# An antibody Fv against the S23 ribosomal protein

The target is the S23 ribosomal protein from the FCB group of bacteria. The site considered here is a helical surface where charged and polar side chains surround a few hydrophobic ones.

Target sequence: MREYGFEKLSVWQNSRKLVKQVYCLTKQLPSEEKFGLSSQMQRAIVSVSSNIAEGASRAGNKDQSHFYQTAYASLMEVLCQLMLCFDLGFIKEEKYNNIREAIDKISYQINQLRNSALNKPSQPSQPSQPSQPSKPSQSK

Starting antibody Fv: VH: QITLKESGPTLVKPTQTLTLTCTFSGFSLSSGFTDESWIRQPPGKALEWLASIDSDDDKDYNPSLKSRLTVTKDTSKNQVVLTMTNMDPVDTATYYCARDDGFRFDYWGQGTLVTVSS VL: DIQMTQSPSSLSTSVGDRVTITCRASQDVYKFLAWYQQKPGKAPKLLIYDASKLASGVASRFSGSGSGTDFTFTISSLQPEDVATYFCQQDLDTPYTFGQGTKLEIK

In silico complex, binder last:
Amino acid sequence: MREYGFEKLSVWQNSRKLVKQVYCLTKQLPSEEKFGLSSQMQRAIVSVSSNIAEGASRAGNKDQSHFYQTAYASLMEVLCQLMLCFDLGFIKEEKYNNIREAIDKISYQINQLRNSALNKPSQPSQPSQPSQPSKPSQSK
Amino acid sequence: QITLKESGPTLVKPTQTLTLTCTFSGFSLSSGFTDESWIRQPPGKALEWLASIDSDDDKDYNPSLKSRLTVTKDTSKNQVVLTMTNMDPVDTATYYCARDDGFRFDYWGQGTLVTVSS
Amino acid sequence: DIQMTQSPSSLSTSVGDRVTITCRASQDVYKFLAWYQQKPGKAPKLLIYDASKLASGVASRFSGSGSGTDFTFTISSLQPEDVATYFCQQDLDTPYTFGQGTKLEIK
Repeated sequence: MREYGFEKLSVWQNSRKLVKQVYCLTKQLPSEEKFGLSSQMQRAIVSVSSNIAEGASRAGNKDQSHFYQTAYASLMEVLCQLMLCFDLGFIKEEKYNNIREAIDKISYQINQLRNSALNKPSQPSQPSQPSQPSKPSQSK
Repeated sequence: QITLKESGPTLVKPTQTLTLTCTFSGFSLSSGFTDESWIRQPPGKALEWLASIDSDDDKDYNPSLKSRLTVTKDTSKNQVVLTMTNMDPVDTATYYCARDDGFRFDYWGQGTLVTVSS
Repeated sequence: DIQMTQSPSSLSTSVGDRVTITCRASQDVYKFLAWYQQKPGKAPKLLIYDASKLASGVASRFSGSGSGTDFTFTISSLQPEDVATYFCQQDLDTPYTFGQGTKLEIK
């Protein structure tokens, strides 16, 4: 089976684990939150993994940095929502601390990816060639 | 009052499969957010992380040993089991189980020395 | 893999002395570094996590500092019970890796 470049990134692998943790947490929230915190957290955490994969698949430094910045912002949204879950008494301190530590690690790794992309030499633009159809994204 | 205890053979012949069991006391594996890990230490050498398993049965393996390792969990027995195939004398080490709360290894078993010799 | 290199490999000093041990990571690990104490025949004991945070029940004479690639572990006033091997561990990324250890003895 072919392995694409983003699959080799440890930050992407770590984000997959965090998606599972967040989905497990949101299933335990009160049913009143199905279209509130549960839905918002699920959307935000999927956006983290999706934007990491898309950033890694782009050739241009500006494009890569943009997607990694979006991944970081989505992760901060998840952090905020996790804190709200704790403040509202939906999760206990032990669960909160565990997920918070995973967020801390992934946020650091995303920033390292973004900094690496910003520090790469710019590649020359190439003239457009007759295009072949783009293949669909291979993520998930 | 959390304790971990490794059990299994202390002598294994080359090519045989090692099976070690870690039994947890004072802590339920079904509690759902810590990882359980295996770490070994060859005599006089550095510790080497082998494998981890979480509450969702997701497993991580040291890439250098991945083809030889299997980790499983039995929550009804409060046990984690490591299997390592094709043992070699260089695998002689003290094997520890440890609890990982997402930050570091906060609880360790006493360790069990496994000697691999013909 | 992230390699961890400790210095010195051994150290002999007197009770009451300040002890300093360093750890260098081959890659930036930010704050994600732990320090362990291991006495002969015993399992490791966590002393410091997140580079500088003291683990529960650990004496205040132990401390850690650093970020990125260079980390320092300090015993402010060596006690007889501190004779052990000390090692660092990065917990940023798998495989989790450990330093080779620093053996601390009393003169």

All structures and binding outcomes here come from computation, not measurement. Residues are numbered sequentially along each chain, without a standard antibody scheme. Each step mutates the best design so far, called the reference, and is compared with it.

## Around heavy-chain CDR3 and light-chain CDR1

In this binder, heavy-chain F103Y with light-chain Y30V is predicted to reduce binding. One mutation adds a hydroxyl to a CDR3 ring, and the other swaps a CDR1 ring for a small branched side chain. Neither the start nor the variant can be placed reliably on the target, so contacts cannot apportion the loss. The start remains the reference.

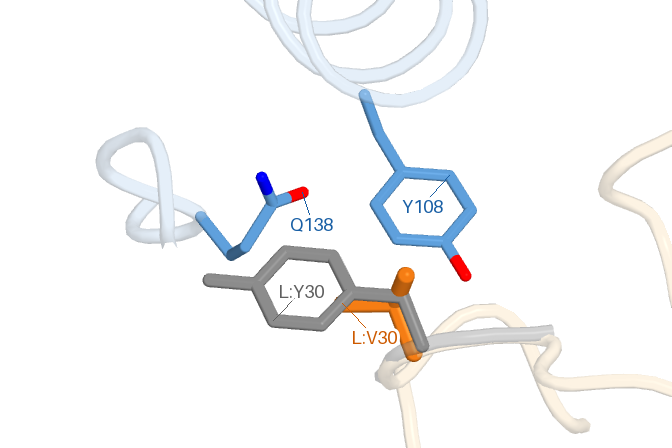
Light-chain Y30V is shown with the old side chain in gray, the new one in orange, and target Y108 and Q138 in blue. The close-ups each come from a single predicted structure, whose polar contacts are dashed; the text goes by what most predictions agree on, which may be fewer bonds.

Between the reference and the heavy-chain G102K variant, the prediction favors neither. The glycine has no dependable position to compare, and the lysine only grazes target N98, E101 and K105. Its positive charge finds no salt bridge, and the mutation is set aside.

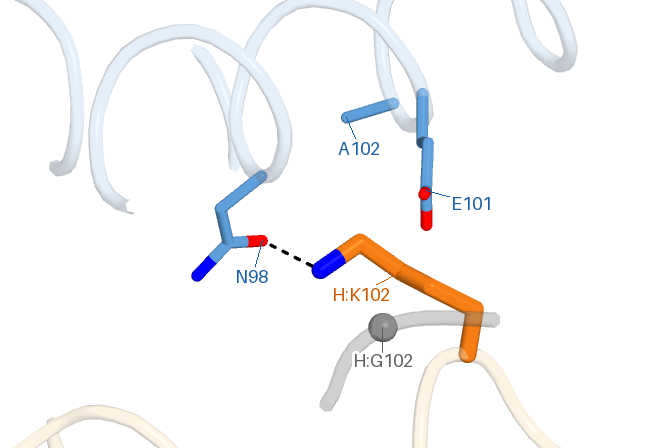
Heavy-chain G102K is shown with target N98, E101 and A102.

Introduce heavy-chain F33R/D60W with light-chain F32N, and what you get is a decline in predicted binding. Each CDR1 trades a phenylalanine for a polar or charged residue, while heavy-chain CDR2 gains a bulky ring. Losing hydrophobic surface may matter, but the binding geometry is uncertain and this step isolates no mutation. None is kept.

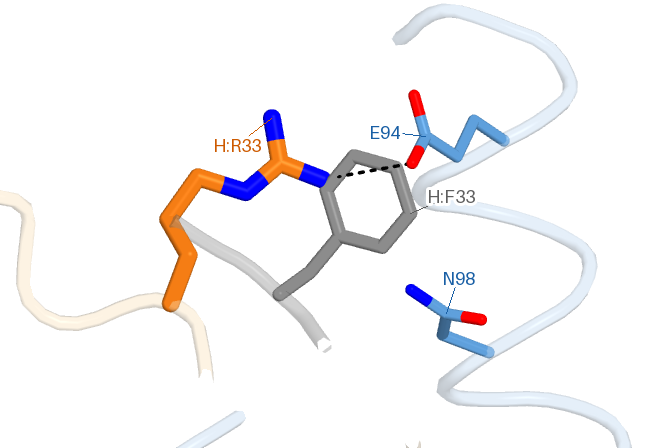
Heavy-chain F33R is shown with target E94 and N98.

## The light-chain loops and heavy-chain position 58

If we introduce heavy-chain D58E with light-chain D93P, we see looser modelled binding, and the reference stands. The first lengthens an acid in CDR2, while the second removes one from CDR3 and constrains the backbone. There are no trustworthy contacts to explain the result.

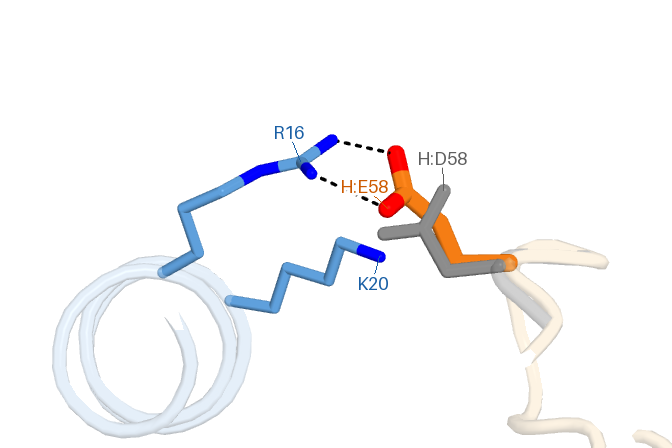
Heavy-chain D58E is shown with target R16 and K20, with the old binder laid onto the new pose.

Here is the call for light-chain F32L: predicted binding is down. Leucine keeps this CDR1 position hydrophobic but lacks a flat ring. Since asparagine here also appears in a lower-ranked variant, the ring itself may matter, although no settled pose confirms this. The phenylalanine stays.

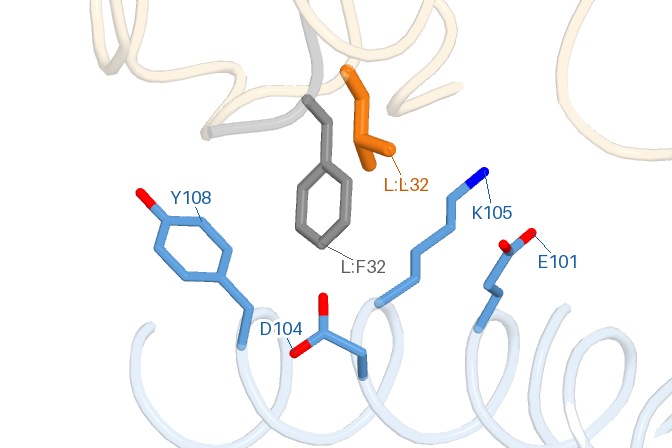
Light-chain F32L is shown with target E101, D104, K105 and Y108.

In this Fv, light-chain D91Q/L92K/D93N lowers computed binding and is dropped. CDR3 loses two negative charges and gains a positive one, which could be unwelcome near the target's lysines. With the placement unresolved, that is only an inference about the combined change.

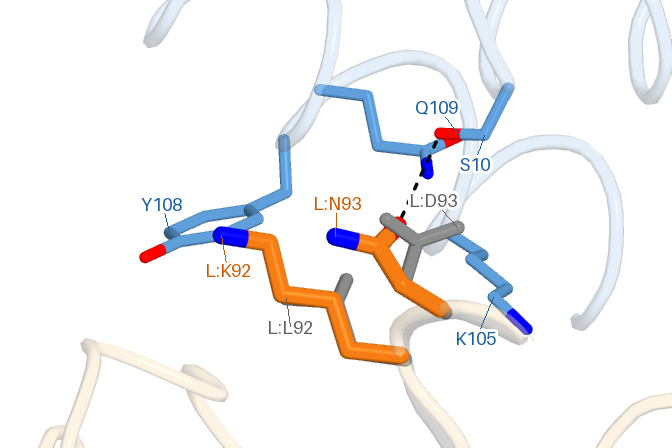
Light-chain L92K/D93N is shown with target S10, K105, Y108 and Q109, with the old binder overlaid on the new pose.

Of the reference and a variant carrying heavy-chain D58Q/G102H with light-chain Y30M, the better predicted binder is the reference. An acid becomes neutral, a flexible glycine gains a ring, and a tyrosine gives way to a slender methionine. Neither design docks convincingly, so the cause stays open.

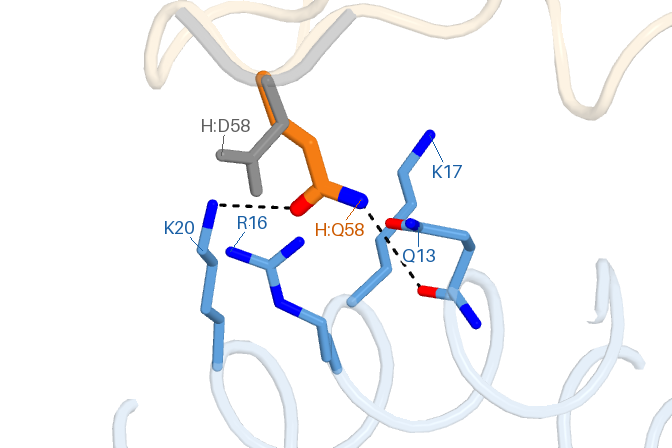
Heavy-chain D58Q is shown with target Q13, R16, K17 and K20, with the old binder overlaid on the new pose.

Make heavy-chain D58E alone, and you get no real shift in predicted binding. The pose remains uncertain, but either length of acid seems acceptable, and the reference keeps aspartate. This suggests that light-chain D93P accounts for the earlier loss when the two are paired.

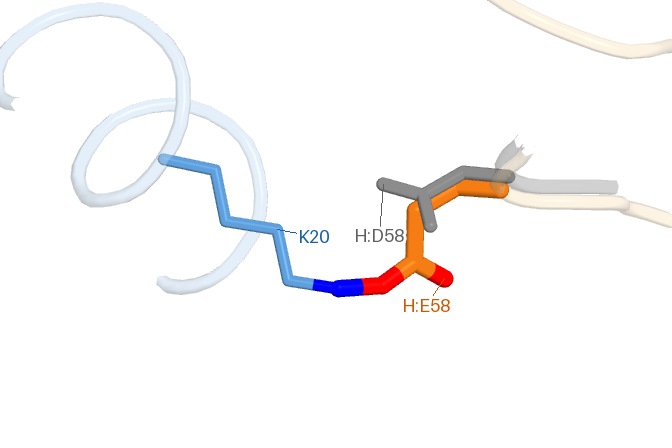
Heavy-chain D58E is shown with target K20.

If we introduce light-chain Y30Q, we see looser binding in the prediction, so the tyrosine stays. Valine, methionine and glutamine at this position all appear in poorer variants, though only glutamine is tested alone. Their shared lack of an aromatic ring is a plausible cause, with no firm contacts to check it against.

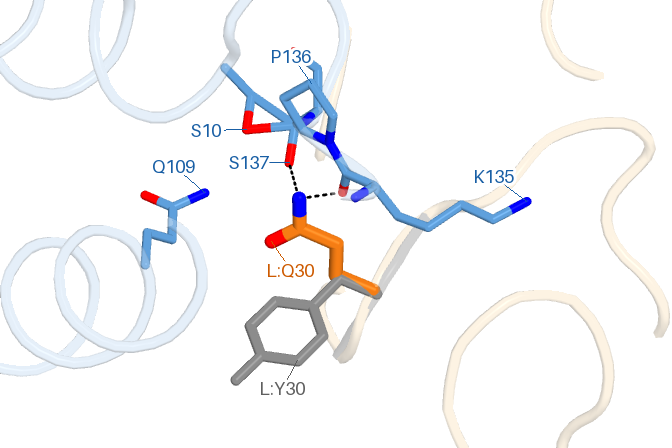
Light-chain Y30Q is shown with target S10, Q109, K135, P136 and S137, with the old binder overlaid on the new pose.

The call for light-chain D93G is that computed binding is down, leaving the reference unchanged. Glycine frees the backbone whereas proline restricts it, yet both accompany losses, as does asparagine. The common feature is the missing negative charge, although the unsettled models identify no partner for it.

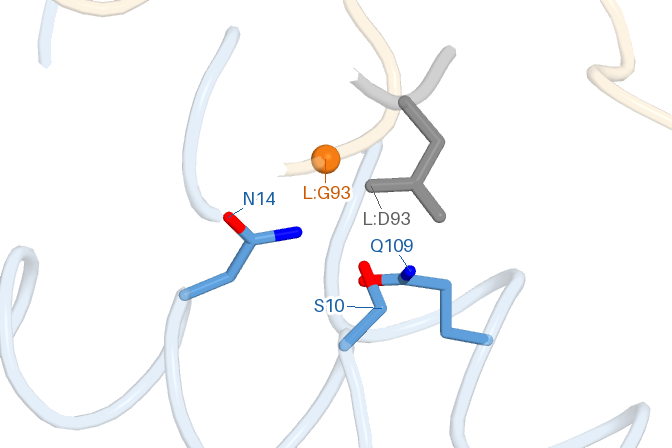
Light-chain D93G is shown with target S10, N14 and Q109.

## The heavy-chain loops and light-chain CDR3

In this binder, heavy-chain S55W boosts predicted binding. With serine at this CDR2 position there is no reliable pose, whereas tryptophan rests against target K20, Q21 and C24. Its broad ring can cover the cysteine and the hydrocarbon portions of the two longer side chains, plausibly anchoring the loop on the helix. This variant becomes the reference.

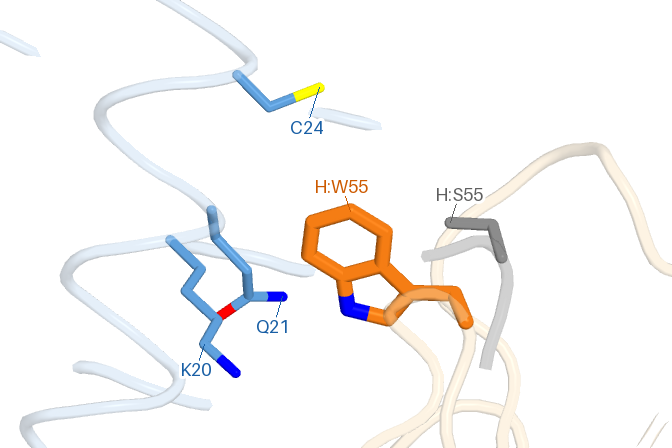
Heavy-chain S55W is shown with target K20, Q21 and C24.

Between that reference and a variant adding heavy-chain D101M/R104G with light-chain D91T, the better predicted binder is the variant, by a wide margin. Heavy-chain M101 keeps the aspartate's backbone hydrogen bond to target N98 and adds packing against target E94. Heavy-chain position 104 has no consistent target contact before or after, and light-chain position 91 retains its backbone hydrogen bond to target K105.

Elsewhere, light-chain F32 gains packing against target E101 and Y108. Removing an acid near target E94 may ease repulsion, and the two CDR3 loops may settle differently, but no single mutation can take the credit. All three pass into the reference.

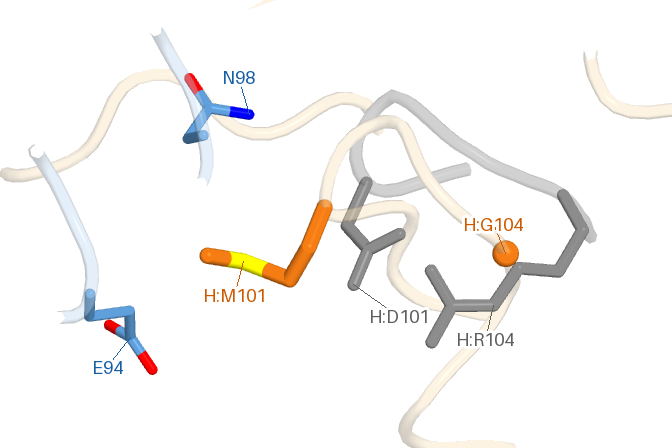
Heavy-chain D101M/R104G is shown with target E94 and N98.

Introduce heavy-chain F33Y, and what you get is essentially unchanged predicted binding. The CDR1 phenylalanine nestles among target Q21, C24, L25, K95 and I99, while tyrosine packs only against K95. A hydroxyl may fit this largely hydrophobic patch less well, but the contacts do not explain why the lost packing costs so little. Phenylalanine is retained.

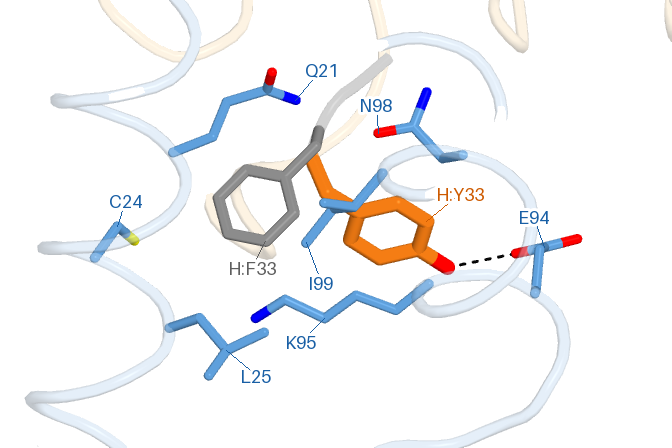
Heavy-chain F33Y is shown with target Q21, C24, L25, E94, K95, N98 and I99.

If we introduce heavy-chain G102D, modelled binding holds steady. Aspartate preserves glycine's backbone hydrogen bond to target K105, adds a salt bridge to it, and packs against both it and target E101.

The pose shifts, however. Heavy-chain F33 gains contact with target N98 but leaves C24, L25 and I99, and light-chain D50 approaches the similarly charged target D104. The gains and losses may cancel, which is why a new salt bridge must be judged with the whole interface in view. The reference keeps glycine.

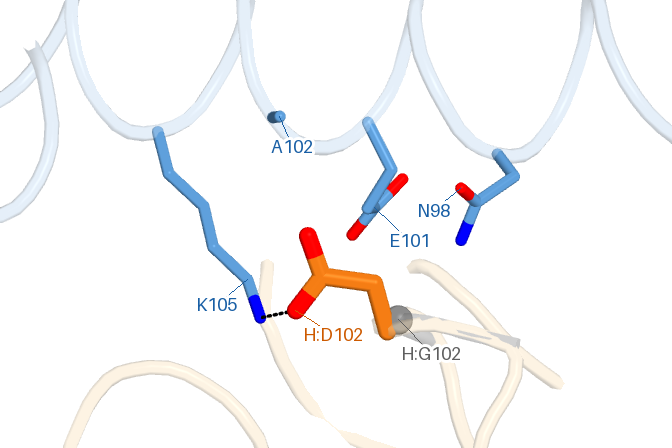
Heavy-chain G102D is shown with target N98, E101, A102 and K105.

Here is the call for heavy-chain D56S with light-chain L92T: predicted binding is up. In heavy-chain CDR2, a salt bridge to target K20 becomes a hydrogen bond. In light-chain CDR3, leucine's packing against target Y108 gives way to threonine's glancing contact with target K105, and light-chain D50 comes close to target D104.

These contacts do not account for the gain. Smaller polar side chains might be easier to accommodate, but neither mutation is tested alone. Both are carried forward.

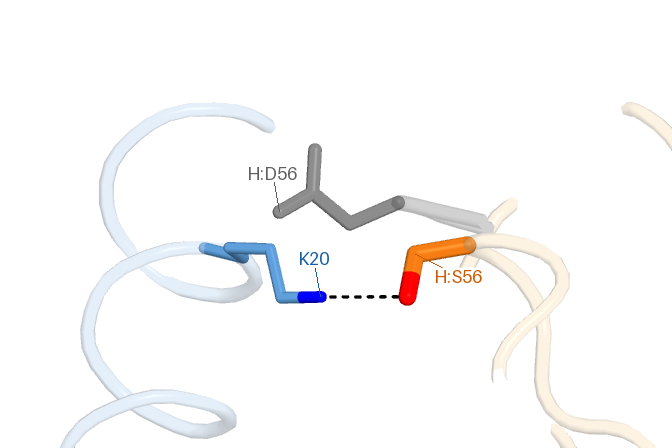
Heavy-chain D56S is shown with target K20.

## The interface as a whole

The best design in the series carries heavy-chain S55W/D56S/D101M/R104G and light-chain D91T/L92T. It is predicted to bind far better than the start, and its interface is modelled with confidence.

Final sequence: VH: QITLKESGPTLVKPTQTLTLTCTFSGFSLSSGFTDESWIRQPPGKALEWLASIDWSDDKDYNPSLKSRLTVTKDTSKNQVVLTMTNMDPVDTATYYCARDMGFGFDYWGQGTLVTVSS VL: DIQMTQSPSSLSTSVGDRVTITCRASQDVYKFLAWYQQKPGKAPKLLIYDASKLASGVASRFSGSGSGTDFTFTISSLQPEDVATYFCQQTTDTPYTFGQGTKLEIK

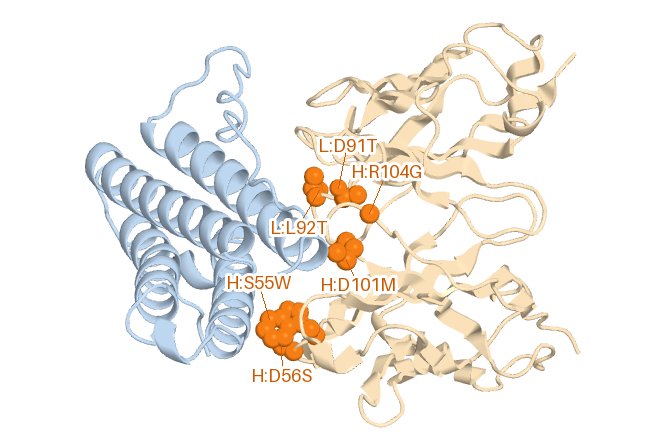
The whole final complex is shown with the target in pale blue, the binder in pale orange, and side chains that differ from the start as orange spheres.

On the heavy chain, the predictions favor a large aromatic at position 55, where tryptophan covers target K20, Q21 and C24 and gives the only gain traced to a single mutation. Heavy-chain F33 meets target C24, K95 and I99, with tyrosine tolerated in its place. Target K20 takes polar partners: a hydrogen bond from heavy-chain S56 and a salt bridge from heavy-chain D58. In heavy-chain CDR3, the favored arrangement has R99 pairing with target E94, an uncharged M101 against target E94 and N98, and the F103 ring against target E101. Heavy-chain G102 and light-chain T91 make backbone hydrogen bonds to target K105, and replacing that glycine with either charge brings no net benefit.

On the light chain, the predictions favor aromatics in CDR1, with Y30 against target Y108 and F32 across target E101, D104 and K105. Light-chain D28 adds a hydrogen bond to target Y108, and light-chain K31 forms a salt bridge with target D104. Two possible repulsions remain untested: heavy-chain D106 near target E94, and light-chain D50 near target E101 and D104. The predictions support keeping the jointly introduced mutations together, and they argue against removing the rings at light-chain positions 30 and 32 or the aspartate at light-chain position 93.